Fitting a nanobody to the helical face of a response regulator

A protein surface that mixes oily and charged side chains asks two things of a binder: cover the hydrophobic groups closely, and leave the charges with either water or a polar partner. The site here, on a CheY-like receiver domain from a Marinitoga response regulator that also carries an AraC-type DNA-binding domain, posed that problem. Its helices set phenylalanine, valine and methionine among lysines and glutamates. All the structures and binding effects described here are computed estimates, and it would take experiments to confirm them.

The target sequence: MPVTVLVVDDSKFDRIILKDMLENLGYMVVGEAENGKEAVKEYFKTMPDIVLMNLMMPVMNGIEAMTFILENDPSANIIVTSSSSEKKYVTEAIKNGAKDFLVIPIKEKKLIEAIENILSAK

The starting nanobody: QVQLVESGGGLVQPGRSLRLSCAASGYDFDIYLMAWYRQAPGKQRELVASIFGDDITRYADSVKGRFTISRDNGKNTVYLQMNSLKPEDTAVYYCNVGAKKYWGQGTQVTVSS

The two are predicted to dock like this:
């Protein structure tokens, strides 16, 4: 019964890298999306344990997608990712209910810690 | 500077309909999430309906089957068609865009016999 993950990023290359990392760590990638609209559709289709969502695809689309998901499923566990640690993106993500924030490039240790912290807090 | 202009509120009898509209302007990015919230006297503001993109919609249980959210393609105008209105629908209705970031000033809907 592996932890299920939805990966949302507009870069196919970045999705391939992240999917490989997740699967090598024993997580199951159950869906992928390249924009917020696909992310919303995939979320309710697959009901994943964890969502990894890149905020910078297309600009601010991730925040809106996250907000829609959380308004309709408050139990959603969304970890946002960004190539920038600018405090406005972190502040907006936390304000809208993100469980954690990871800076790209994502390190395996940080990814494991984020997921375990979320799932142990149930 | 983002501006939201609501219209369409008013005083109506139970069982009647109203259509709210909200036009968003003054932004330099696409808006994907548009929503209607309402706040009755003495209560917290609550989500009524939301639309993501042009066709993914969700509704509060209390309005399902009676209210319909829609948006004009590409014009960033969102509508709320409110049918079979009940006194419990009395509230100030607020338009929201940008993941709770931008709010209109609100439009009063009063349903009274």
């Amino acid at each position: 019964m592996p932890v299920t993950v939805l990966v949302v990023d507009d870069s196919k290359f970045d999705r391939i890298i992240l999917k490989d990392m997740l699967e090598n760590l024993g997580y199951m990638v159950v869906g992928e999306a390249e924009n917020g609209k696909e992310a919303v559709k995939e979320y309710f289709k697959t009901m994943p344990d964890i969502v990894l969502m890149n905020l910078m695809m297309p600009v601010m689309n991730g925040i809106e997608a996250m907000t829609f998901i959380l308004e309709n499923d408050p139990s959603a566990n969304i970890i946002v990712t960004s190539s920038s640690s600018e405090k406005k993106y972190v502040t907006e993500a936390i304000k809208n209910g993100a469980k954690d924030f990871l800076v790209i490039p994502i390190k395996e240790k940080k990814l494991i810690e984020a997921i375990e912290n979320i799932l142990s807090a149930k | 500077q983002v501006q939201l202009v609501e219209s369409g509120g008013g005083l109506v009898q139970p069982g009647r309909s109203l259509r709210l509209s909200c036009a968003a302007s003054g932004y330099d990015f696409d808006i994907y999430l548009m929503a209607w919230y309402r706040q009755a006297p003495g209560k917290q503001r609550e989500l009524v309906a939301s639309i993501f993109g042009d066709d993914i919609t969700r509704y509060a249980d209390s309005v399902k089957g009676r209210f319909t959210i829609s948006r004009d393609n590409g014009k960033n105008t969102v509508y709320l068609q409110m049918n079979s209105l009940k006194p419990e629908d009395t509230a100030v209705y607020y338009c929201n865009v940008g993941a709770k970031k931008y709010w209109g000033q609100g439009t009063q809907v009063t349903v009274s016999s």

Residues are numbered sequentially along each chain, with no antibody numbering scheme. In the starting model, the nanobody's CDR2 loop covered target V40 and F68 and reached K37, while CDR1 and CDR3 met target E64 and T67. From the framework, binder Y37 hydrogen-bonded to target E71. A script chose the edits, all of them in the nanobody, and each variant was compared with the baseline, the best design up to that point.

The first variant was F52V + T57E, both in CDR2. F52 lay against target G36, K37, V40, E64, A65 and F68, whereas T57 only grazed F68. The modelled interaction got much weaker, and no reliable binding arrangement emerged. Valine probably could not fill the space left by the ring, though the added glutamate may also have contributed.

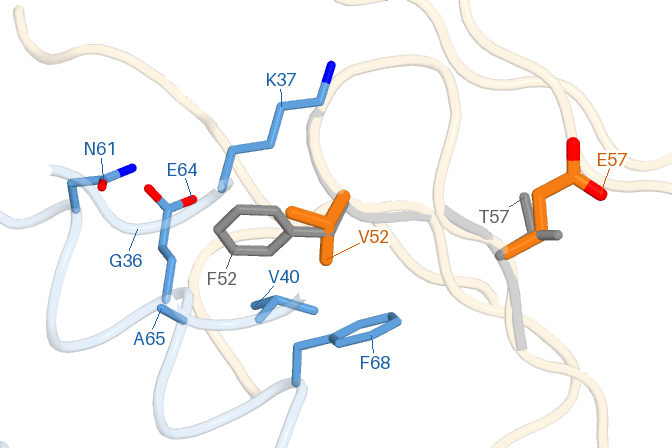
F52V + T57E overlaid on the baseline pose near target V40, E64 and F68, with old side chains gray, new ones orange and target residues blue. Only one of the repeated predictions is pictured each time, with dashes for its possible hydrogen bonds; the text counts only contacts that most of the models share.

D55Y changed a CDR2 aspartate that formed a salt bridge with target K37. This variant was expected to be a far weaker binder, and it could not be placed with confidence. Tyrosine has no negative charge to offer the lysine, so the lost pairing was a likely cause.

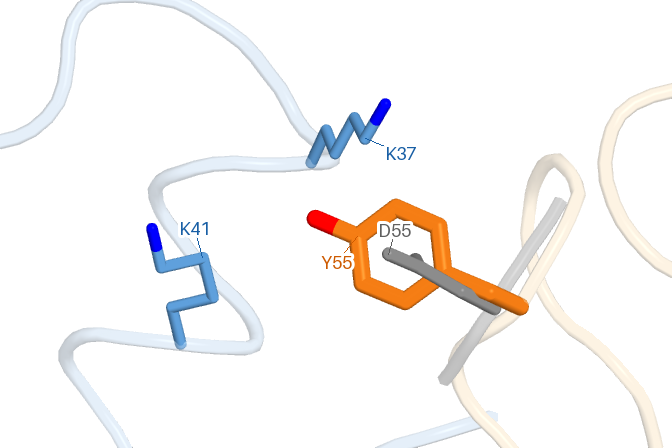
D55Y with target K37 and K41.

F52W + G98H combined an edit to the ring beside target V40 and F68 with one to a CDR3 glycine that just brushed target E64. The modelled interaction weakened sharply, leaving no dependable pose. Both edits added bulk, and either could have crowded the interface.

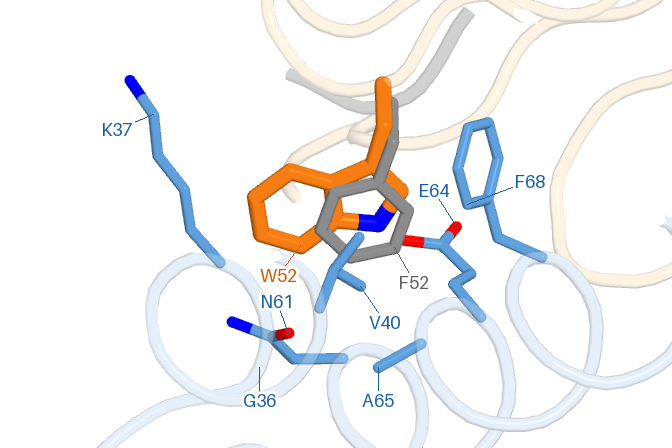
F52W with target G36, K37, V40, A65 and F68.

Next came L33P + S50H. In CDR1, L33 rested against target E64, T67 and F68 and hydrogen-bonded to E64 through its backbone; in CDR2, S50 touched target F68. A far weaker binder was predicted, with its placement unresolved. Proline lacks a backbone NH and restricts a loop's shape, while histidine needs more room than serine, so both were plausible culprits.

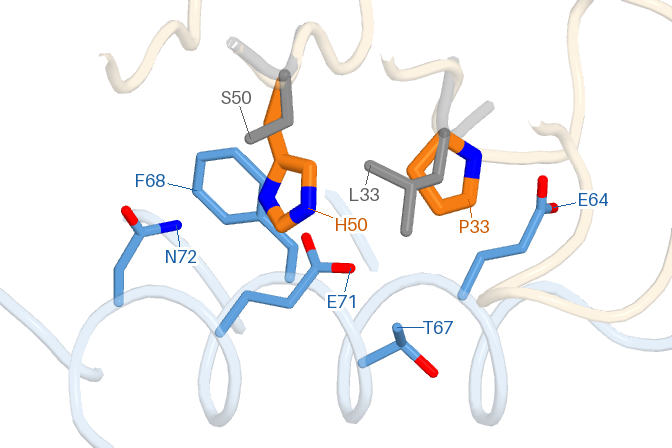
L33P + S50H overlaid on the baseline pose, with target E64, T67, F68 and E71.

I31M altered a CDR1 residue that had only a glancing contact with target E64. The modelled interaction got weaker, and the nanobody adopted a different pose. There, M31 met target K37, V40, M60 and F68 and made a backbone hydrogen bond to N72. These contacts belonged to a rearranged interface, so they could not be read as additions to the old one.

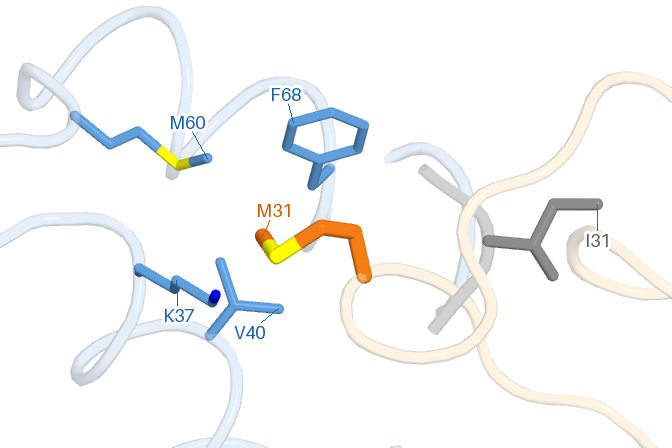
I31M with target K37, V40, M60 and F68, the old binder overlaid on the new pose.

In D30G + R58K, the CDR1 aspartate had scarcely reached target E64, while the CDR2 arginine lay along target F44, F68 and N72. The pair was expected to bind much more weakly and gave no trustworthy pose. Glycine may have loosened CDR1, but this variant could not separate the two edits.

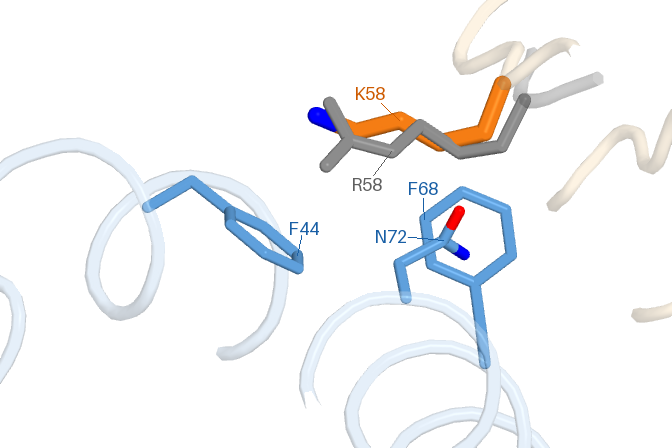
R58K with target F44, F68 and N72.

F52D, on its own, replaced the phenylalanine nestled among target G36, V40, A65 and F68. The modelled interaction became far weaker, with no settled arrangement. Aspartate probably failed on two fronts, giving up the ring's hydrophobic surface and bringing a negative charge close to target E64.

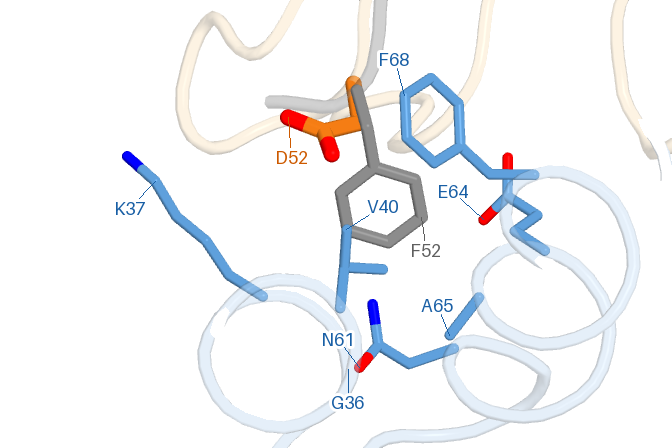
F52D overlaid on the baseline pose, with target V40, E64, A65 and F68.

D30H + G98M changed two residues, in CDR1 and CDR3, that each skimmed target E64. The result was expected to be a weaker binder, and its position on the target was uncertain. Such faint original contacts did not explain the loss; an effect on loop shape was one possibility.

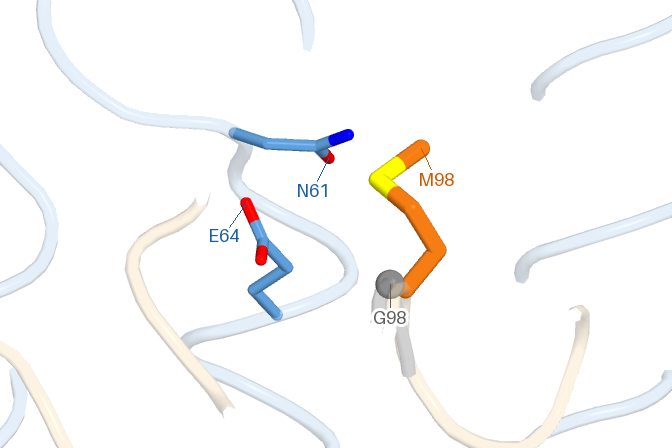
G98M with target N61 and E64.

L33W edited only the leucine that bordered target E64, T67 and F68. The modelled interaction got much weaker, and no convincing pose was found. Tryptophan's broad, rigid ring may have been the wrong shape for the space along that helix.

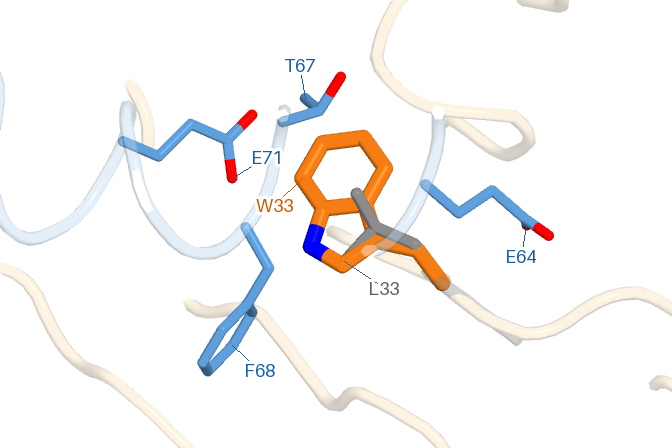
L33W overlaid on the baseline pose, with target E64, T67, F68 and E71.

Y32L + G98K again involved target E64: the CDR1 tyrosine leaned on it and made a backbone hydrogen bond to it, and G98 sat at the edge of contact. This variant was predicted to be a far weaker binder, without a reliable placement. Lysine might have seemed a natural partner for the glutamate, but every replacement of G98 had now accompanied a loss. The loop perhaps needed glycine's small size or flexibility, although that edit was never made alone.

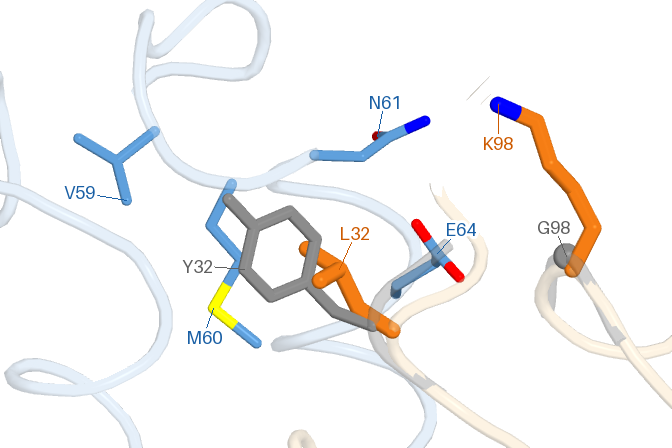
Y32L + G98K with target M60, N61 and E64.

S50T + T57D changed two CDR2 residues near target F68, the serine touching it and the threonine hardly doing so. The modelled interaction weakened. T50 still met F68, and D57 made no consistent contact with the target. So small a change in contacts left the cause unclear.

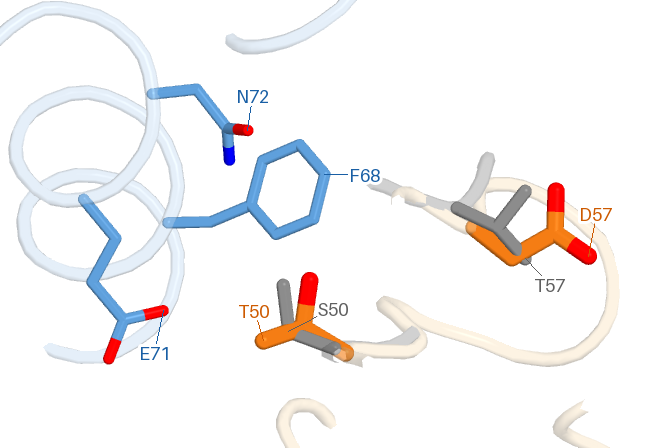
S50T + T57D with target F68, E71 and N72.

Y32N + A99V paired an edit to the tyrosine at target E64 with one to a CDR3 alanine that touched target I63, E64 and T67. The modelled interaction got stronger, and this variant became the baseline. N32 kept the backbone hydrogen bond to E64 and added another hydrogen bond to it. V99 met target M60, I63 and E64, while both it and binder K100 fell out of contact with T67. A polar partner for the glutamate and more hydrophobic surface beside the methionine could each have helped.

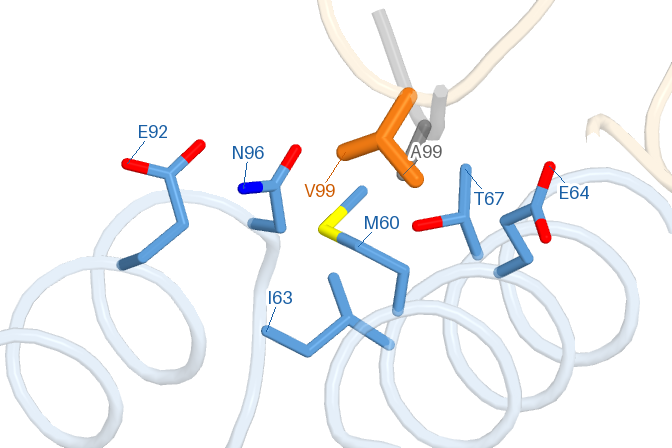
A99V with target M60, I63, E64 and T67.

On that background, L33R replaced the leucine alongside target E64, T67 and F68. It was expected to be a stronger binder and was carried forward. R33 preserved those contacts and the backbone hydrogen bond, then reached on to form a salt bridge with target E71, although binder V99 lost touch with E64. Arginine's slender, flexible chain apparently did the leucine's job where proline and tryptophan had not, while delivering a positive charge to the glutamate.

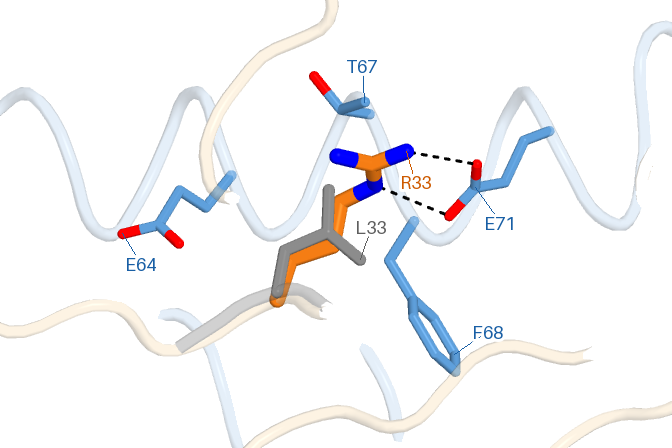
L33R with target E64, T67, F68 and E71.

S50L changed a serine that, in this baseline, both touched target F68 and hydrogen-bonded to target N72. The modelled interaction became much weaker, and the pose could no longer be determined with confidence. Leucine removed the hydroxyl and added bulk, probably too much for this spot despite the hydrophobic neighbour.

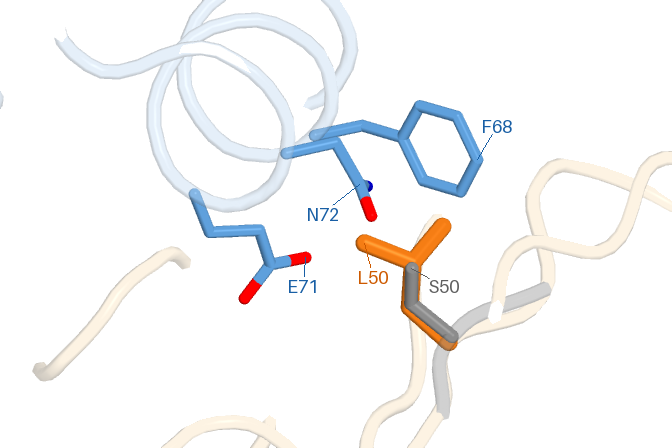
S50L overlaid on the baseline pose, with target F68, E71 and N72.

F52Y added a hydroxyl to the ring that sat against target G36, K37, V40, E64, A65 and F68. The modelled interaction stayed about the same, so the baseline kept phenylalanine. Y52 made the same contacts. Set beside the valine, aspartate and tryptophan variants, this suggested that the site suited a single aromatic ring.

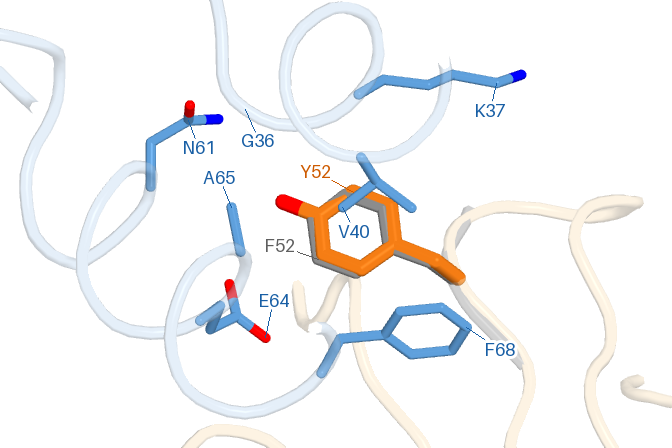
F52Y with target G36, K37, V40, A65 and F68.

S50G + I51P edited the serine at target F68 and N72 along with its neighbour, an isoleucine that made only marginal contact with F68. A much weaker binder was expected, and no clear pose emerged. The serine's hydroxyl was gone, and adjacent glycine and proline residues may well have distorted the start of CDR2.

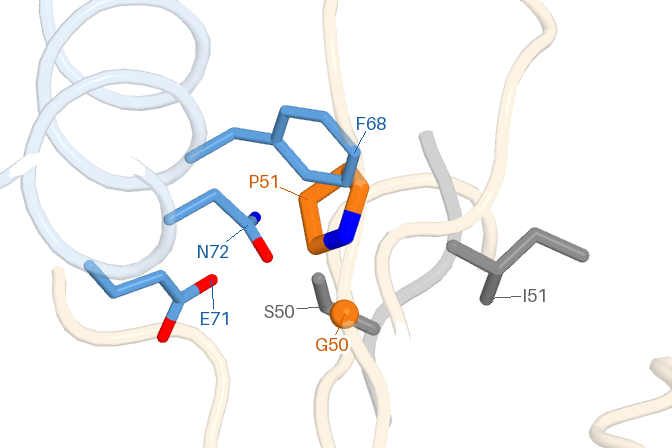
S50G + I51P overlaid on the baseline pose, with target F68, E71 and N72.

R58W replaced the arginine stretched across target F44, F68 and N72. The modelled interaction got weaker. W58 touched and hydrogen-bonded to N72 but reached neither phenylalanine. Elsewhere, binder Y37 and K100 gained contact with target E71, while binder F29 lost target M60 and binder L47 lost N72. A flexible chain seemed to follow this patch better than a rigid ring.

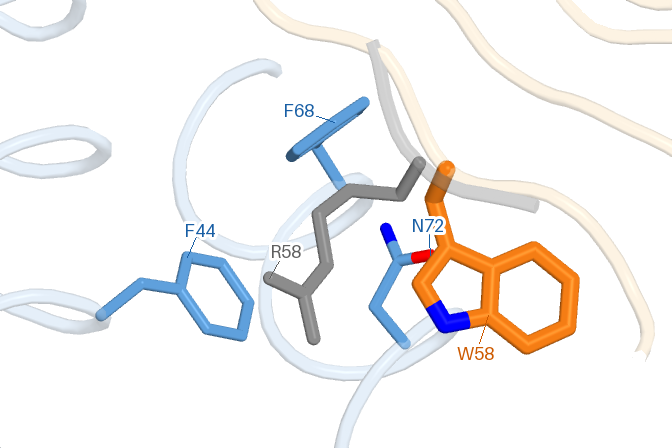
R58W with target F44, F68 and N72.

R58K + K101E changed the same arginine together with a CDR3 lysine that had no lasting contact with the target. This variant was expected to be a stronger binder, and it became the baseline. K58 retained target F44, F68 and N72. E101 lay near target E92, a pairing of like charges that would ordinarily be unfavorable. Binder F29 gained contact with target E64, while N32 lost its extra hydrogen bond to E64 and V99 lost target I63. These contacts did not explain the gain, and neither edit could be credited alone. Lysine was at least tolerated at position 58, which cast more suspicion on D30G in the earlier pairing.

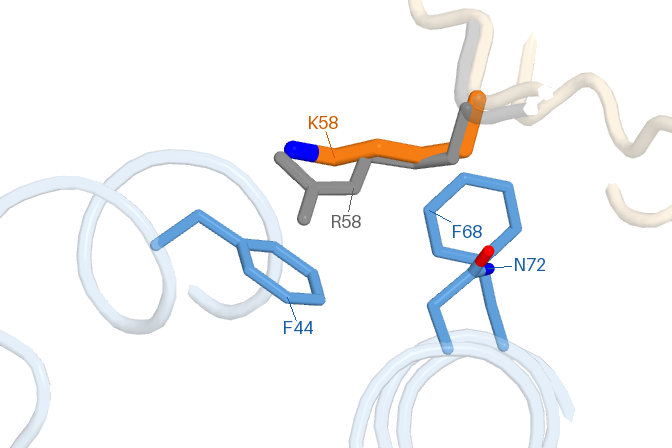
R58K with target F44, F68 and N72.

I51V + V99S changed the isoleucine at the fringe of target F68 and the CDR3 valine, which now rested against target N96. The modelled interaction was essentially unchanged, and the baseline stood. V51 remained marginal to F68, and S99 hydrogen-bonded to target E92. A polar contact may simply have made up for the lost packing.

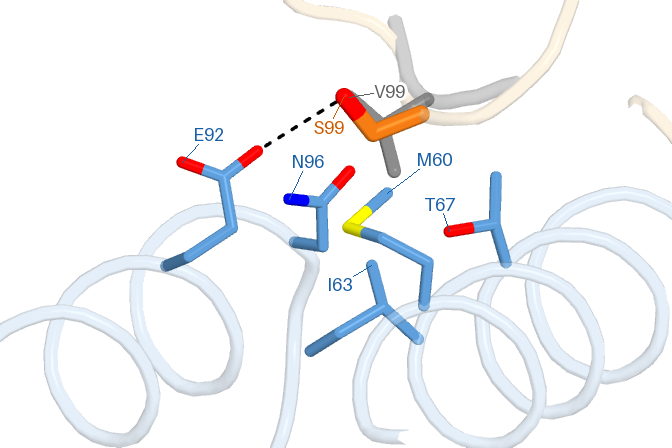
V99S with target M60, I63, E92 and N96.

The best design overall was therefore Y32N + L33R + R58K + A99V + K101E. It was expected to be a far stronger binder than the starting nanobody, and its interface was predicted with confidence.

The final sequence: QVQLVESGGGLVQPGRSLRLSCAASGYDFDINRMAWYRQAPGKQRELVASIFGDDITKYADSVKGRFTISRDNGKNTVYLQMNSLKPEDTAVYYCNVGVKEYWGQGTQVTVSS

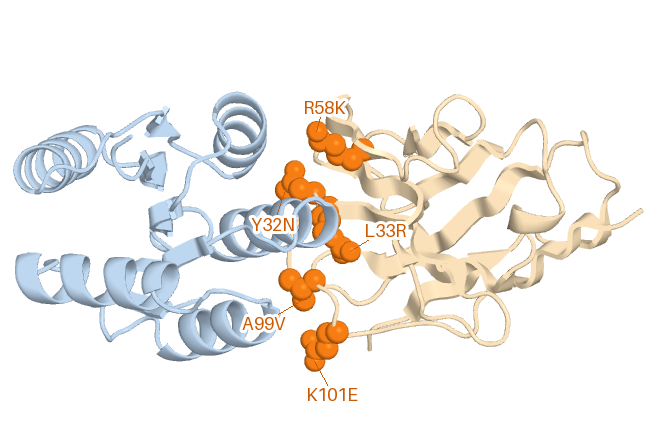
The whole final complex, with the target pale blue, the binder pale orange and side chains that differ from the start as orange spheres.

For this target, the predictions favored an interface built around CDR2. Binder position 52 wanted a single aromatic ring, phenylalanine or tyrosine, against target G36, V40, A65 and F68, with binder I56 covering the adjacent surface. Aspartate at 55 supplied a partner for target K37. Serine at 50, small and able to hydrogen-bond to target N72, fared better than every variant that replaced it. Position 58 suited a long, flexible arginine or lysine across target F44 and F68.

The predictions also favored polar partners for the target's glutamates. Binder positions 32 and 33 held target E64 through their backbones, and binder R33 joined Y37 in engaging target E71. L33R was the only edit shown to strengthen the modelled interaction by itself. Position 99 appeared more forgiving, accepting valine or serine.

The changes to avoid, on these predictions, were tryptophan at 33 or 58, leucine at 50, a negative charge at 52 and loss of the aspartate at 55. Prolines at 33 or 51 and replacements of D30 or G98 also warranted caution, although they were only ever tried alongside other edits.